# Mutating an antibody Fv against a bacterial antitoxin

The starting design is an antibody Fv, made of a VH and a VL chain. Its target is an antitoxin Xre/MbcA/ParS-like toxin-binding domain-containing protein from Gammaproteobacteria. All structures and binding outcomes here are computational estimates, and none has been measured.

Target sequence: MQLNPKRADATQVVNKATLKAAQYLQLTQKELSQIVGVSTPQVSRLFNSGTLCINQNTKEWECALLFLRLIRSLEGIVGEDPHQAREWLYSYNHHLAEKPIEMIKNIPGLNEVVSYLDAMRGQG

Starting design: VH: QVQLKESGPGLVAPSQSLSITCTVSGFSLTSSSVSWIRQPPGKGLEWLGVIAPLGRTRYNSAFLSRLSISKDNSKSQVFLKMNSLQTDDTAIYYCVRFRFGLLDVWGAGTTVTVSS VL: DVLMTQTPLSLPVSLGDQASISCRSSQSLLRPNFPTFLEWYLQKPGQSPQLLIYKVSNRFSGVPDRFSGSGSGTDFTLKINRVEAEDLGLYYCFQSSHSPFTFGGGTKLEIK

Here is the predicted structure of the unmutated complex.
């Protein structure tokens, strides 16, 4: 597959944004691995050396995009405060009947949490 | 079009178990919660419980010992089971889509009468 | 559990009147950084309940602007500016800020 400069730029942007989001929330490498669906060694290399591990047109790419959308929506509710964002993520949510951090470790749960946050950000 | 339809036994004897099936269409049980609510004759609404997209449940504390909610995502069905029925369990039983804190689409309800 | 107390239990009106229904919770429904999850539902005679107002003051799709909700903390109010025949029925407040979720006891809006 020929490299498209626009695709290469997007790959770097998504990998860097995902790393920054994980650091912002102080996620463990294991948690990020479970959320995005890449192996823990791949996550470790992203953290330690910046080696890209999330490639376009993969399930991991879609999970990363959903995770980034989650962060944007969550910041719209709690503000740009990493402690409040982390607190929300790790606390039991009565509407979801689960802790959001556990839900986002698989695709159906990640979709539900993103949908929940988007709806809470809506005209209220 | 989002719809929910309850199907229940109509008449149940005291001390027996109630089983109601809610069939949903127009949305996926993997993306929305479903809540159960009842209304005794001439009385108000009573929240019974909810089943979330991943299958976790929450119940009204008054019913914890005798109520269970389950579902089959592939059949688009949600199930209510209530044990040890008494006459004061006579009510209209509703299944309702619970989305983003809202009970936004209600079934028509099914009447359950508990009588000898 | 959060007790939701509605007053009055019965509200007789003439068409065109303003109606006001109160809902009081036994605990604050205020949550830091979150909207207050307090809704109003209308059950018309022979029908299932329908959503009117969500998150205290937001009208659900298709709800006429004569309906308005207000309040905070423990005290909430639904107002109907000019009652029409289609507005008659049972009104319920509902909270989902605390588990278990709870309804108010209901208010019957009826003709004098």
């Amino acid at each position: 597959m020929q490299l498209n400069p626009k695709r290469a730029d997007a790959t770097q942007v998504v990998n860097k944004a995902t790393l920054k989001a994980a650091q912002y929330l102080q996620l463990t490498q294991k948690e990020l691995s479970q959320i995005v669906g890449v192996s823990t060694p791949q996550v470790s290399r992203l953290f330690n050396s910046g080696t890209l591990c999330i490639n376009q047109n993969t399930k991991e790419w879609e999970c990363a995009l959903l995770f980034l959308r989650l962060i944007r929506s969550l910041e719209g509710i709690v503000g740009e405060d990493p402690h409040q964002a982390r607190e929300w993520l790790y606390s039991y949510n009565h509407h979801l009947a689960e802790k959001p951090i556990e839900m986002i470790k698989n695709i159906p749960g990640l979709n539900e949490v993103v949908s929940y946050l988007d709806a809470m950000r809506g005209q209220g | 079009q989002v719809q929910l339809k309850e199907s229940g036994p109509g008449l149940v004897a005291p001390s027996q178990s109630l089983s109601i099936t809610c069939t949903v269409s127009g949305f996926s049980l993997t993306s929305s919660s479903v809540s159960w609510i009842r209304q005794p004759p001439g009385k108000g609404l009573e929240w019974l419980g909810v089943i979330a997209p991943l299958g976790r449940t929450r119940y009204n504390s008054a019913f914890l010992s005798r109520l269970s909610i389950s579902k089959d995502n592939s059949k688009s069905q949600v199930f209510l089971k209530m044990n040890s029925l008494q006459t004061d369990d006579t009510a209209i039983y509703y299944c309702v889509r619970f989305r983003f804190g809202l009970l936004d689409v209600w079934g028509a309800g099914t009447t359950v009468t508990v009588s000898s | 559990d959060v007790l939701m107390t509605q007053t009055p239990l019965s509200l007789p009106v003439s068409l065109g009147d303003q109606a006001s229904i109160s809902c009081r919770s036994s605990q604050s429904l205020l949550r830091p950084n979150f909207p207050t999850f307090l809704e109003w539902y209308l059950q018309k005679p022979g029908q299932s309940p329908q959503l009117l107002i969500y998150k205290v003051s937001n009208r659900f799709s298709g709800v006429p602007d004569r309906f308005s909700g207000s309040g905070s903390g423990t005290d909430f109010t639904l107002k109907i500016n000019r009652v029409e025949a289609e507005d008659l029925g049972l009104y319920y407040c509902f909270q989902s800020s605390h588990s278990p979720f709870t309804f108010g006891g209901g208010t019957k809006l009826e003709i004098k």

Residues are numbered sequentially along each chain, not by an antibody scheme, and binder positions are marked VH or VL. The Fv sits over a target loop and the helices beside it. In that loop, target His95 lies against VH Phe98 and VL Phe37 and hydrogen-bonds to VL Ser96, while target His94 meets VL Ser99 and VL Phe101. From CDR-H2, VH Arg58 rests on target Tyr92 and VH Arg56 forms a salt bridge with target Glu98. On the helices, VH Phe100 covers target Ser115, Tyr116 and Ala119, and VL Phe34 meets target Trp88 and Met120. This design is the first baseline, and a mutant replaces the baseline only if predicted to bind better.

Mutant 1. Per the model, VH glycine 101 to leucine probably impairs recognition of the target severely. This CDR-H3 glycine only grazes target His95, and with leucine the complex cannot be placed reliably. The added bulk may be hard to accommodate in these particular surroundings.

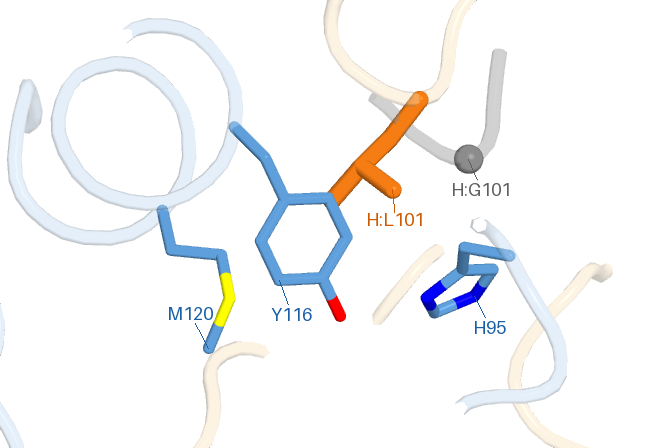
VH glycine 101 to leucine near target His95, Tyr116 and Met120, with the old residue in gray, the new in orange and the target in blue. Only one of the repeated predictions is pictured each time, with dashes for its possible hydrogen bonds; some don't hold up in repeat predictions, and the text doesn't count them.

Mutant 2. Carrying VL serine 99 to arginine, the binder is predicted to be greatly impaired relative to the baseline. The CDR-L3 serine sits against target His94, whereas arginine yields no dependable binding arrangement. A long, charged side chain plausibly fits poorly beside that histidine.

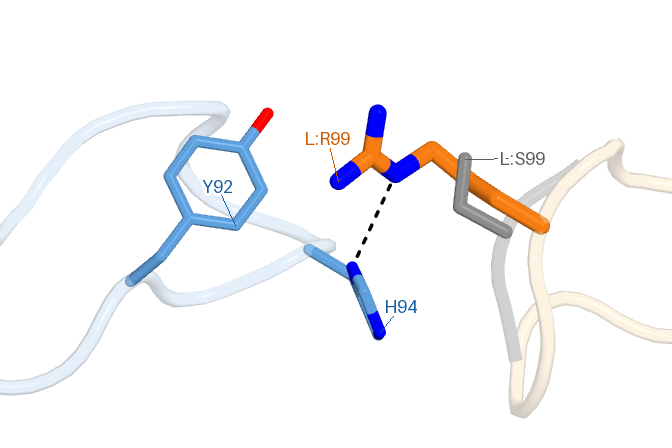
VL serine 99 to arginine, with target Tyr92 and His94.

Mutant 3. As for VH phenylalanine 98 to tyrosine, the binder ends up binding far worse in the model. The original CDR-H3 ring presses on target His95, and one added hydroxyl leaves the complex uncertain. The site may have little tolerance for a polar group.

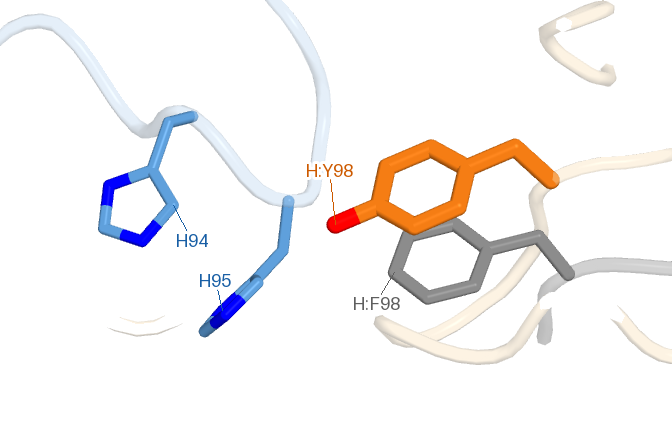
VH phenylalanine 98 to tyrosine, with target His94 and His95.

Mutant 4. The modelled interaction between the target and the VH glycine 101 to glutamine mutant suffers badly. Glycine's light touch on target His95 gives way to an unresolved arrangement. Both a polar and a nonpolar replacement fail on this baseline, suggesting that size is the difficulty in this setting.

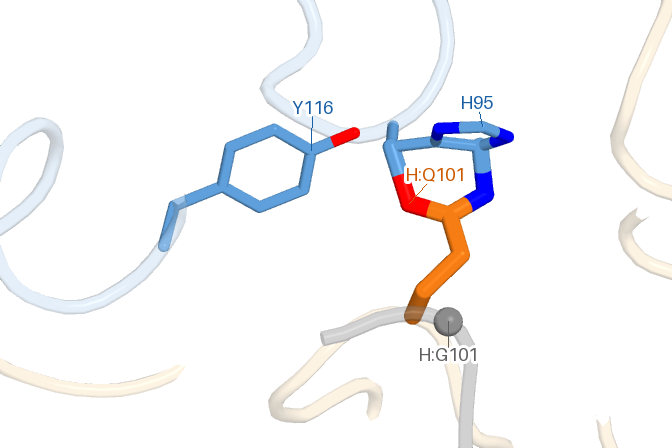
VH glycine 101 to glutamine, with target His95 and Tyr116.

Mutant 5. In the presence of VL phenylalanine 34 to methionine, predicted binding appears essentially unaffected. This CDR-L1 position keeps target Met120 but loses target Trp88, while VH Leu54 picks up target Glu98. A flexible hydrophobic side chain seems an adequate substitute, though the baseline keeps phenylalanine.

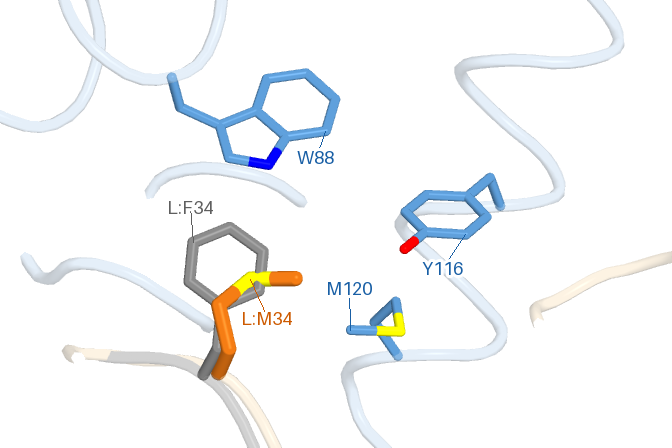
VL phenylalanine 34 to methionine, with target Trp88, Tyr116 and Met120.

Mutant 6. VH serine 32 to alanine is expected to leave affinity for the target about the same. Neither residue makes lasting contact from this CDR-H1 position. VH Arg56 loses its hydrogen bond to the backbone of target Ala97, apparently at little cost. The mutation is not kept.

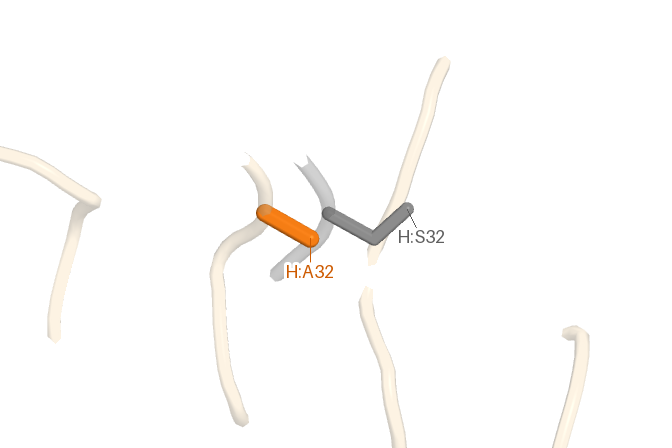
VH serine 32 to alanine, with no target residue near enough to draw.

Mutant 7. Per the model, combining VH alanine 52 to tyrosine, VH arginine 56 to tyrosine, VH arginine 58 to tryptophan and VH phenylalanine 98 to leucine probably impairs recognition severely. The old residues line the target loop from Tyr92 to Glu98, and the mutant finds no trustworthy placement. Crowding by the new rings, loss of the salt bridge or loss of the ring against target His95 could each contribute.

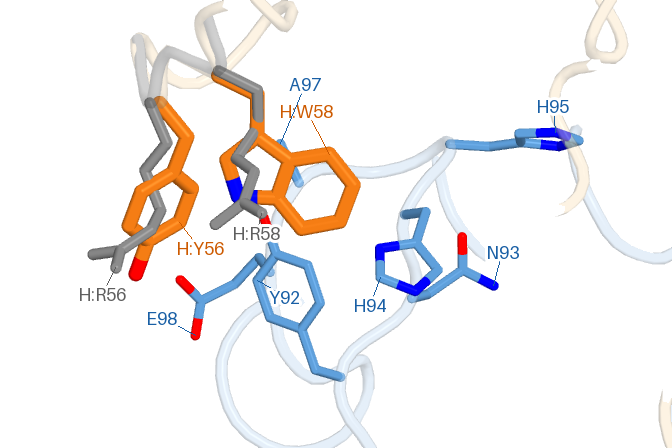
VH arginine 56 to tyrosine and VH arginine 58 to tryptophan, overlaid on the baseline pose beside target Tyr92, His94, Ala97 and Glu98.

Mutant 8. Carrying VL serine 99 to alanine, the binder is about unchanged from the baseline in predicted binding. Alanine still rests on target His94, and VL Asn33 gains contact with target Ile77. The hydroxyl seems dispensable in this design, but serine stays.

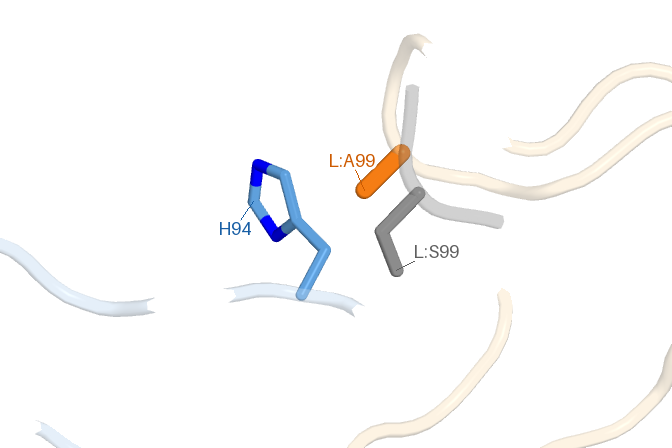
VL serine 99 to alanine, with target His94.

Mutant 9. As for VH arginine 58 to asparagine, the binder ends up with better predicted binding. Arginine leans on target Tyr92, whereas asparagine hydrogen-bonds to the backbone of target His94. Its short amide may suit the loop's exposed backbone. Elsewhere, VH Leu54 gains packing against target Pro108, VL Tyr54 against target Gln123 and VL Ser96 against target His95, although VH Arg56 loses its bond to target Ala97. This mutant becomes the baseline.

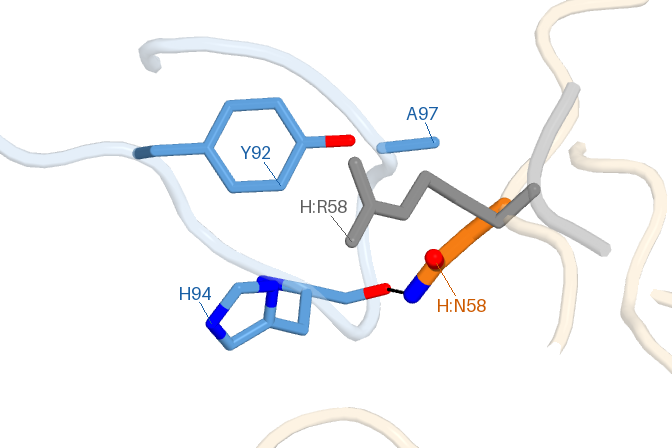
VH arginine 58 to asparagine, with target Tyr92, His94 and Ala97.

Mutant 10. With VH threonine 57 to arginine, VH phenylalanine 100 to tyrosine, VL arginine 31 to asparagine and VL phenylalanine 37 to isoleucine, the computed interaction suffers. VH Tyr100 and VL Ile37 keep their predecessors' partners, and the other two positions are marginal before and after. However, VH Asn58 loses its bond to target His94, and VL Ser96 and VL Phe101 no longer press on target His95. The grip on the loop seems to loosen, though no single mutation can be blamed.

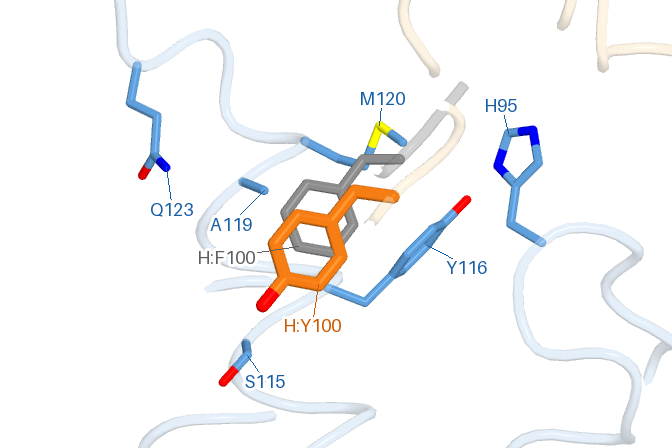
VH phenylalanine 100 to tyrosine, with target residues including Ser115, Tyr116 and Ala119.

Mutant 11. In the presence of VH glycine 101 to leucine, now alongside VH Asn58, modelled binding appears greatly diminished. Glycine again just brushes target His95, and leucine again gives no reliable complex. VH Asn58 alone is evidently not enough to accommodate it.

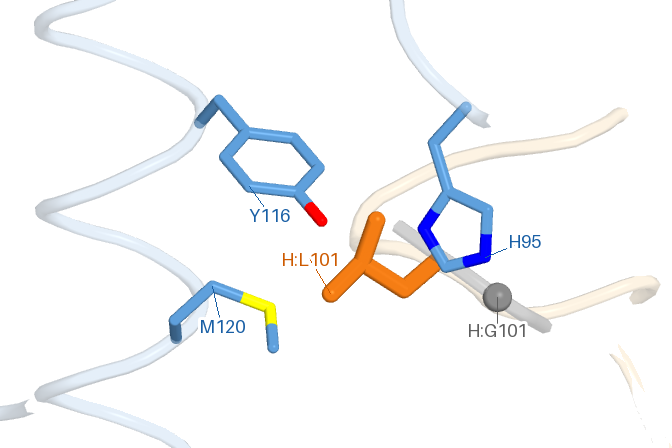
VH glycine 101 to leucine, overlaid on the baseline pose beside target His95, Tyr116 and Met120.

Mutant 12. VL serine 99 to alanine, repeated on the present baseline, is expected to lower affinity. Alanine still meets target His94, but the VH Asn58 bond to that residue disappears, as does the packing of VH Leu54 on target Pro108 and VL Ser96 on target His95. These contacts all arrive with mutant 9, which may explain why the same mutation is harmless before it.

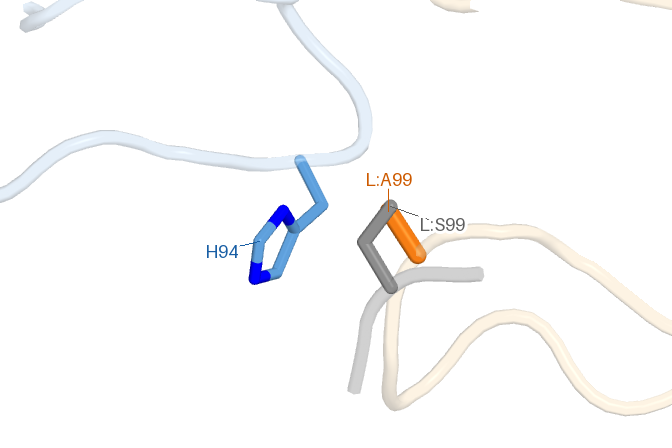
VL serine 99 to alanine beside target His94.

Mutant 13. Per the model, VH phenylalanine 98 to glutamate probably impairs recognition greatly. Glutamate hardly reaches target His95, VL Ser96 loses its packing there, and VL Tyr54 loses its packing on target Gln123. Gains elsewhere, including a bond from VL Lys55 to the backbone of target Ala119, do not compensate. As with tyrosine, the position seems to prefer a plain nonpolar ring.

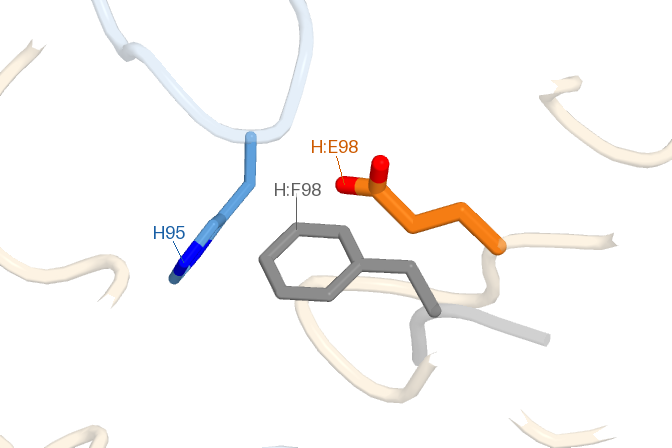
VH phenylalanine 98 to glutamate, with target His95.

Mutant 14. Carrying VL serine 96 to glycine, the binder is predicted to bind worse than the baseline. This CDR-L3 residue keeps its backbone hydrogen bond to target His95 but loses its side-chain bond and packing, so the hydroxyl probably helps hold the histidine. The VH Asn58 bond to target His94 and the VL Tyr54 packing on target Gln123 also go.

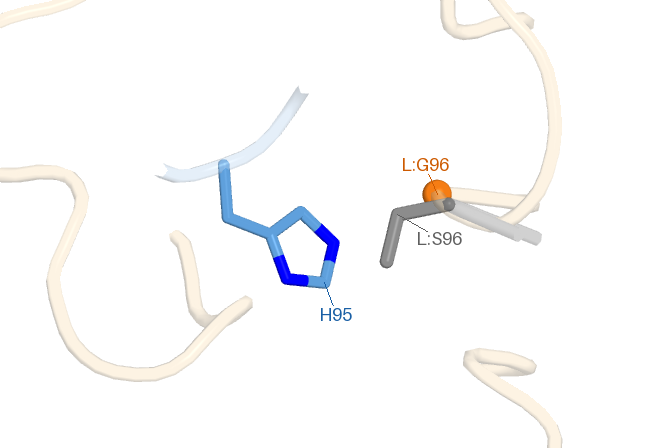
VL serine 96 to glycine, with target His95.

Mutant 15. As for VH alanine 52 to threonine, the binder ends up binding better in the model. From CDR-H2, alanine skims target Leu96 and Glu112, and threonine also brushes target His95 and Ala97. It may fill a small gap, though such light contacts do not clearly explain the gain. VH Thr52 joins the baseline.

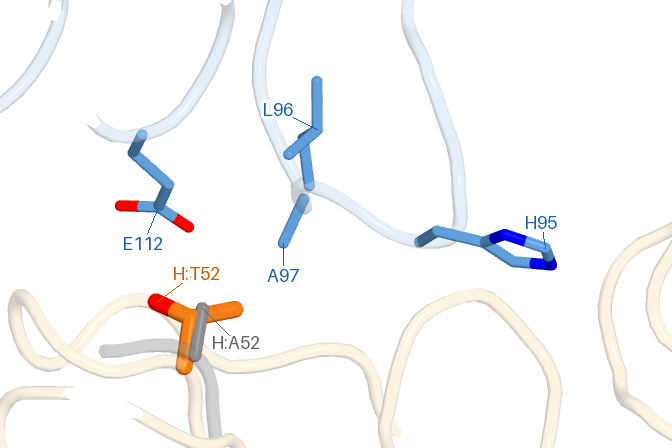
VH alanine 52 to threonine, with target His95, Leu96, Ala97 and Glu112.

Mutant 16. With VH glycine 101 to leucine, VH leucine 102 to arginine, VL tyrosine 54 to phenylalanine and VL serine 99 to glycine, the predicted interaction benefits. VH Leu101 now nestles among target His95, Tyr116, Ala119 and Met120, while VH Phe100 gives up target Tyr116. VH Arg102 grazes target Gln123 and Gly124, where leucine has no lasting contact. The framework residue VL Phe54 sits more firmly on target Gln123, and VL Gly99 eases away from target His94. VL Lys55 gains hydrogen bonds to the backbone of target Ala119 and Gly122, plus packing on target Met120. Since VH Leu101 fails twice alone, its companions or VH Thr52 presumably help it fit, but the credit cannot be divided. All four mutations enter the baseline.

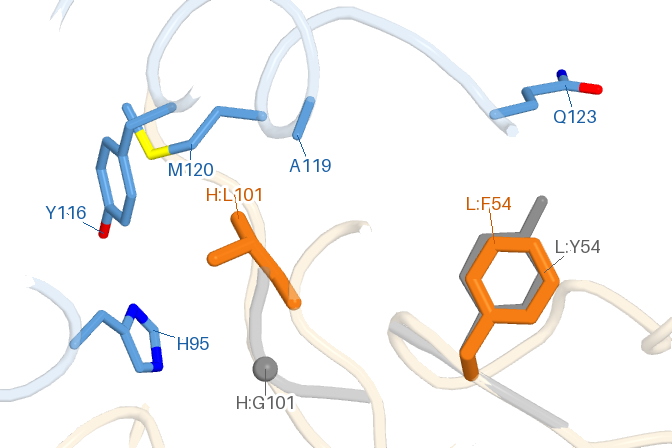
VH glycine 101 to leucine and VL tyrosine 54 to phenylalanine, with target His95, Tyr116, Ala119, Met120 and Gln123.

Mutant 17. Together, VH arginine 102 to histidine, VL arginine 31 to phenylalanine, VL phenylalanine 54 to serine and VL glycine 99 to phenylalanine are expected to lower affinity. VH His102 and VL Ser54 both let go of the target's C-terminal end, and VL Phe31 loses arginine's faint contact with target Glu87 and Trp88. VL Phe99 does lie against target His94. The lost contacts may outweigh that addition, though the mutations are not tested separately. The baseline stands.

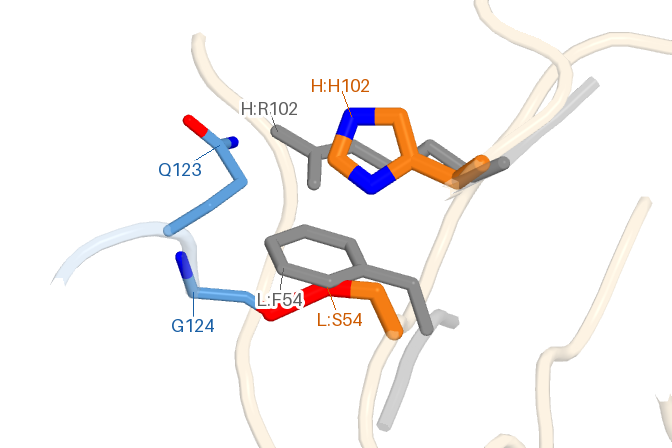
VH arginine 102 to histidine and VL phenylalanine 54 to serine, with target Gln123 and Gly124.

The best design is mutant 16, predicted to bind far better than the start, with a confidently modelled interface. It carries Thr52, Asn58, Leu101 and Arg102 in VH, and Phe54 and Gly99 in VL.

Final design: VH: QVQLKESGPGLVAPSQSLSITCTVSGFSLTSSSVSWIRQPPGKGLEWLGVITPLGRTNYNSAFLSRLSISKDNSKSQVFLKMNSLQTDDTAIYYCVRFRFLRLDVWGAGTTVTVSS VL: DVLMTQTPLSLPVSLGDQASISCRSSQSLLRPNFPTFLEWYLQKPGQSPQLLIFKVSNRFSGVPDRFSGSGSGTDFTLKINRVEAEDLGLYYCFQSSHGPFTFGGGTKLEIK

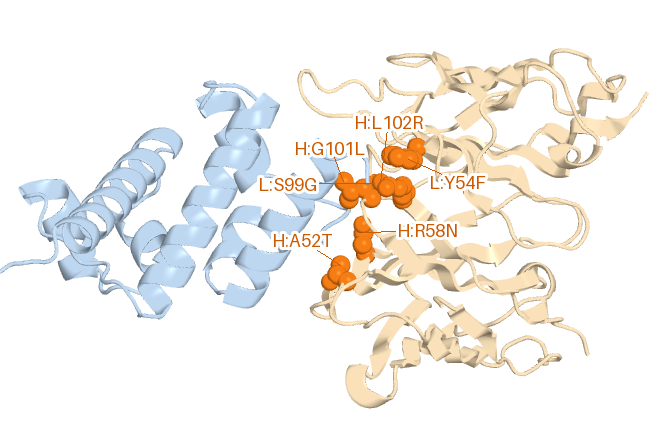
The final complex, with the target in pale blue, the binder in pale orange and side chains that differ from the start as orange spheres.

The predictions favor a binder that closely surrounds target His94 and His95. That means phenylalanine at VH 98, a hydrogen-bonding serine at VL 96 and a short amide at VH 58 for the loop's backbone, supported by VL Phe37, VL Phe101 and the modestly sized VH Thr52. Around target Met120 they favor hydrophobic side chains, with either phenylalanine or methionine serving at VL 34. In the best design, VH Leu101 joins this patch, VL Lys55 bonds to the nearby target backbone and VL Phe54 covers target Gln123.

The predictions disfavor tyrosine or glutamate at VH 98, arginine at VL 99, glycine at VL 96, and a larger residue at VH 101 without supporting changes. They also depend on context, as leucine at VH 101 and alanine at VL 99 both show, so a mutation is worth judging afresh whenever the baseline changes.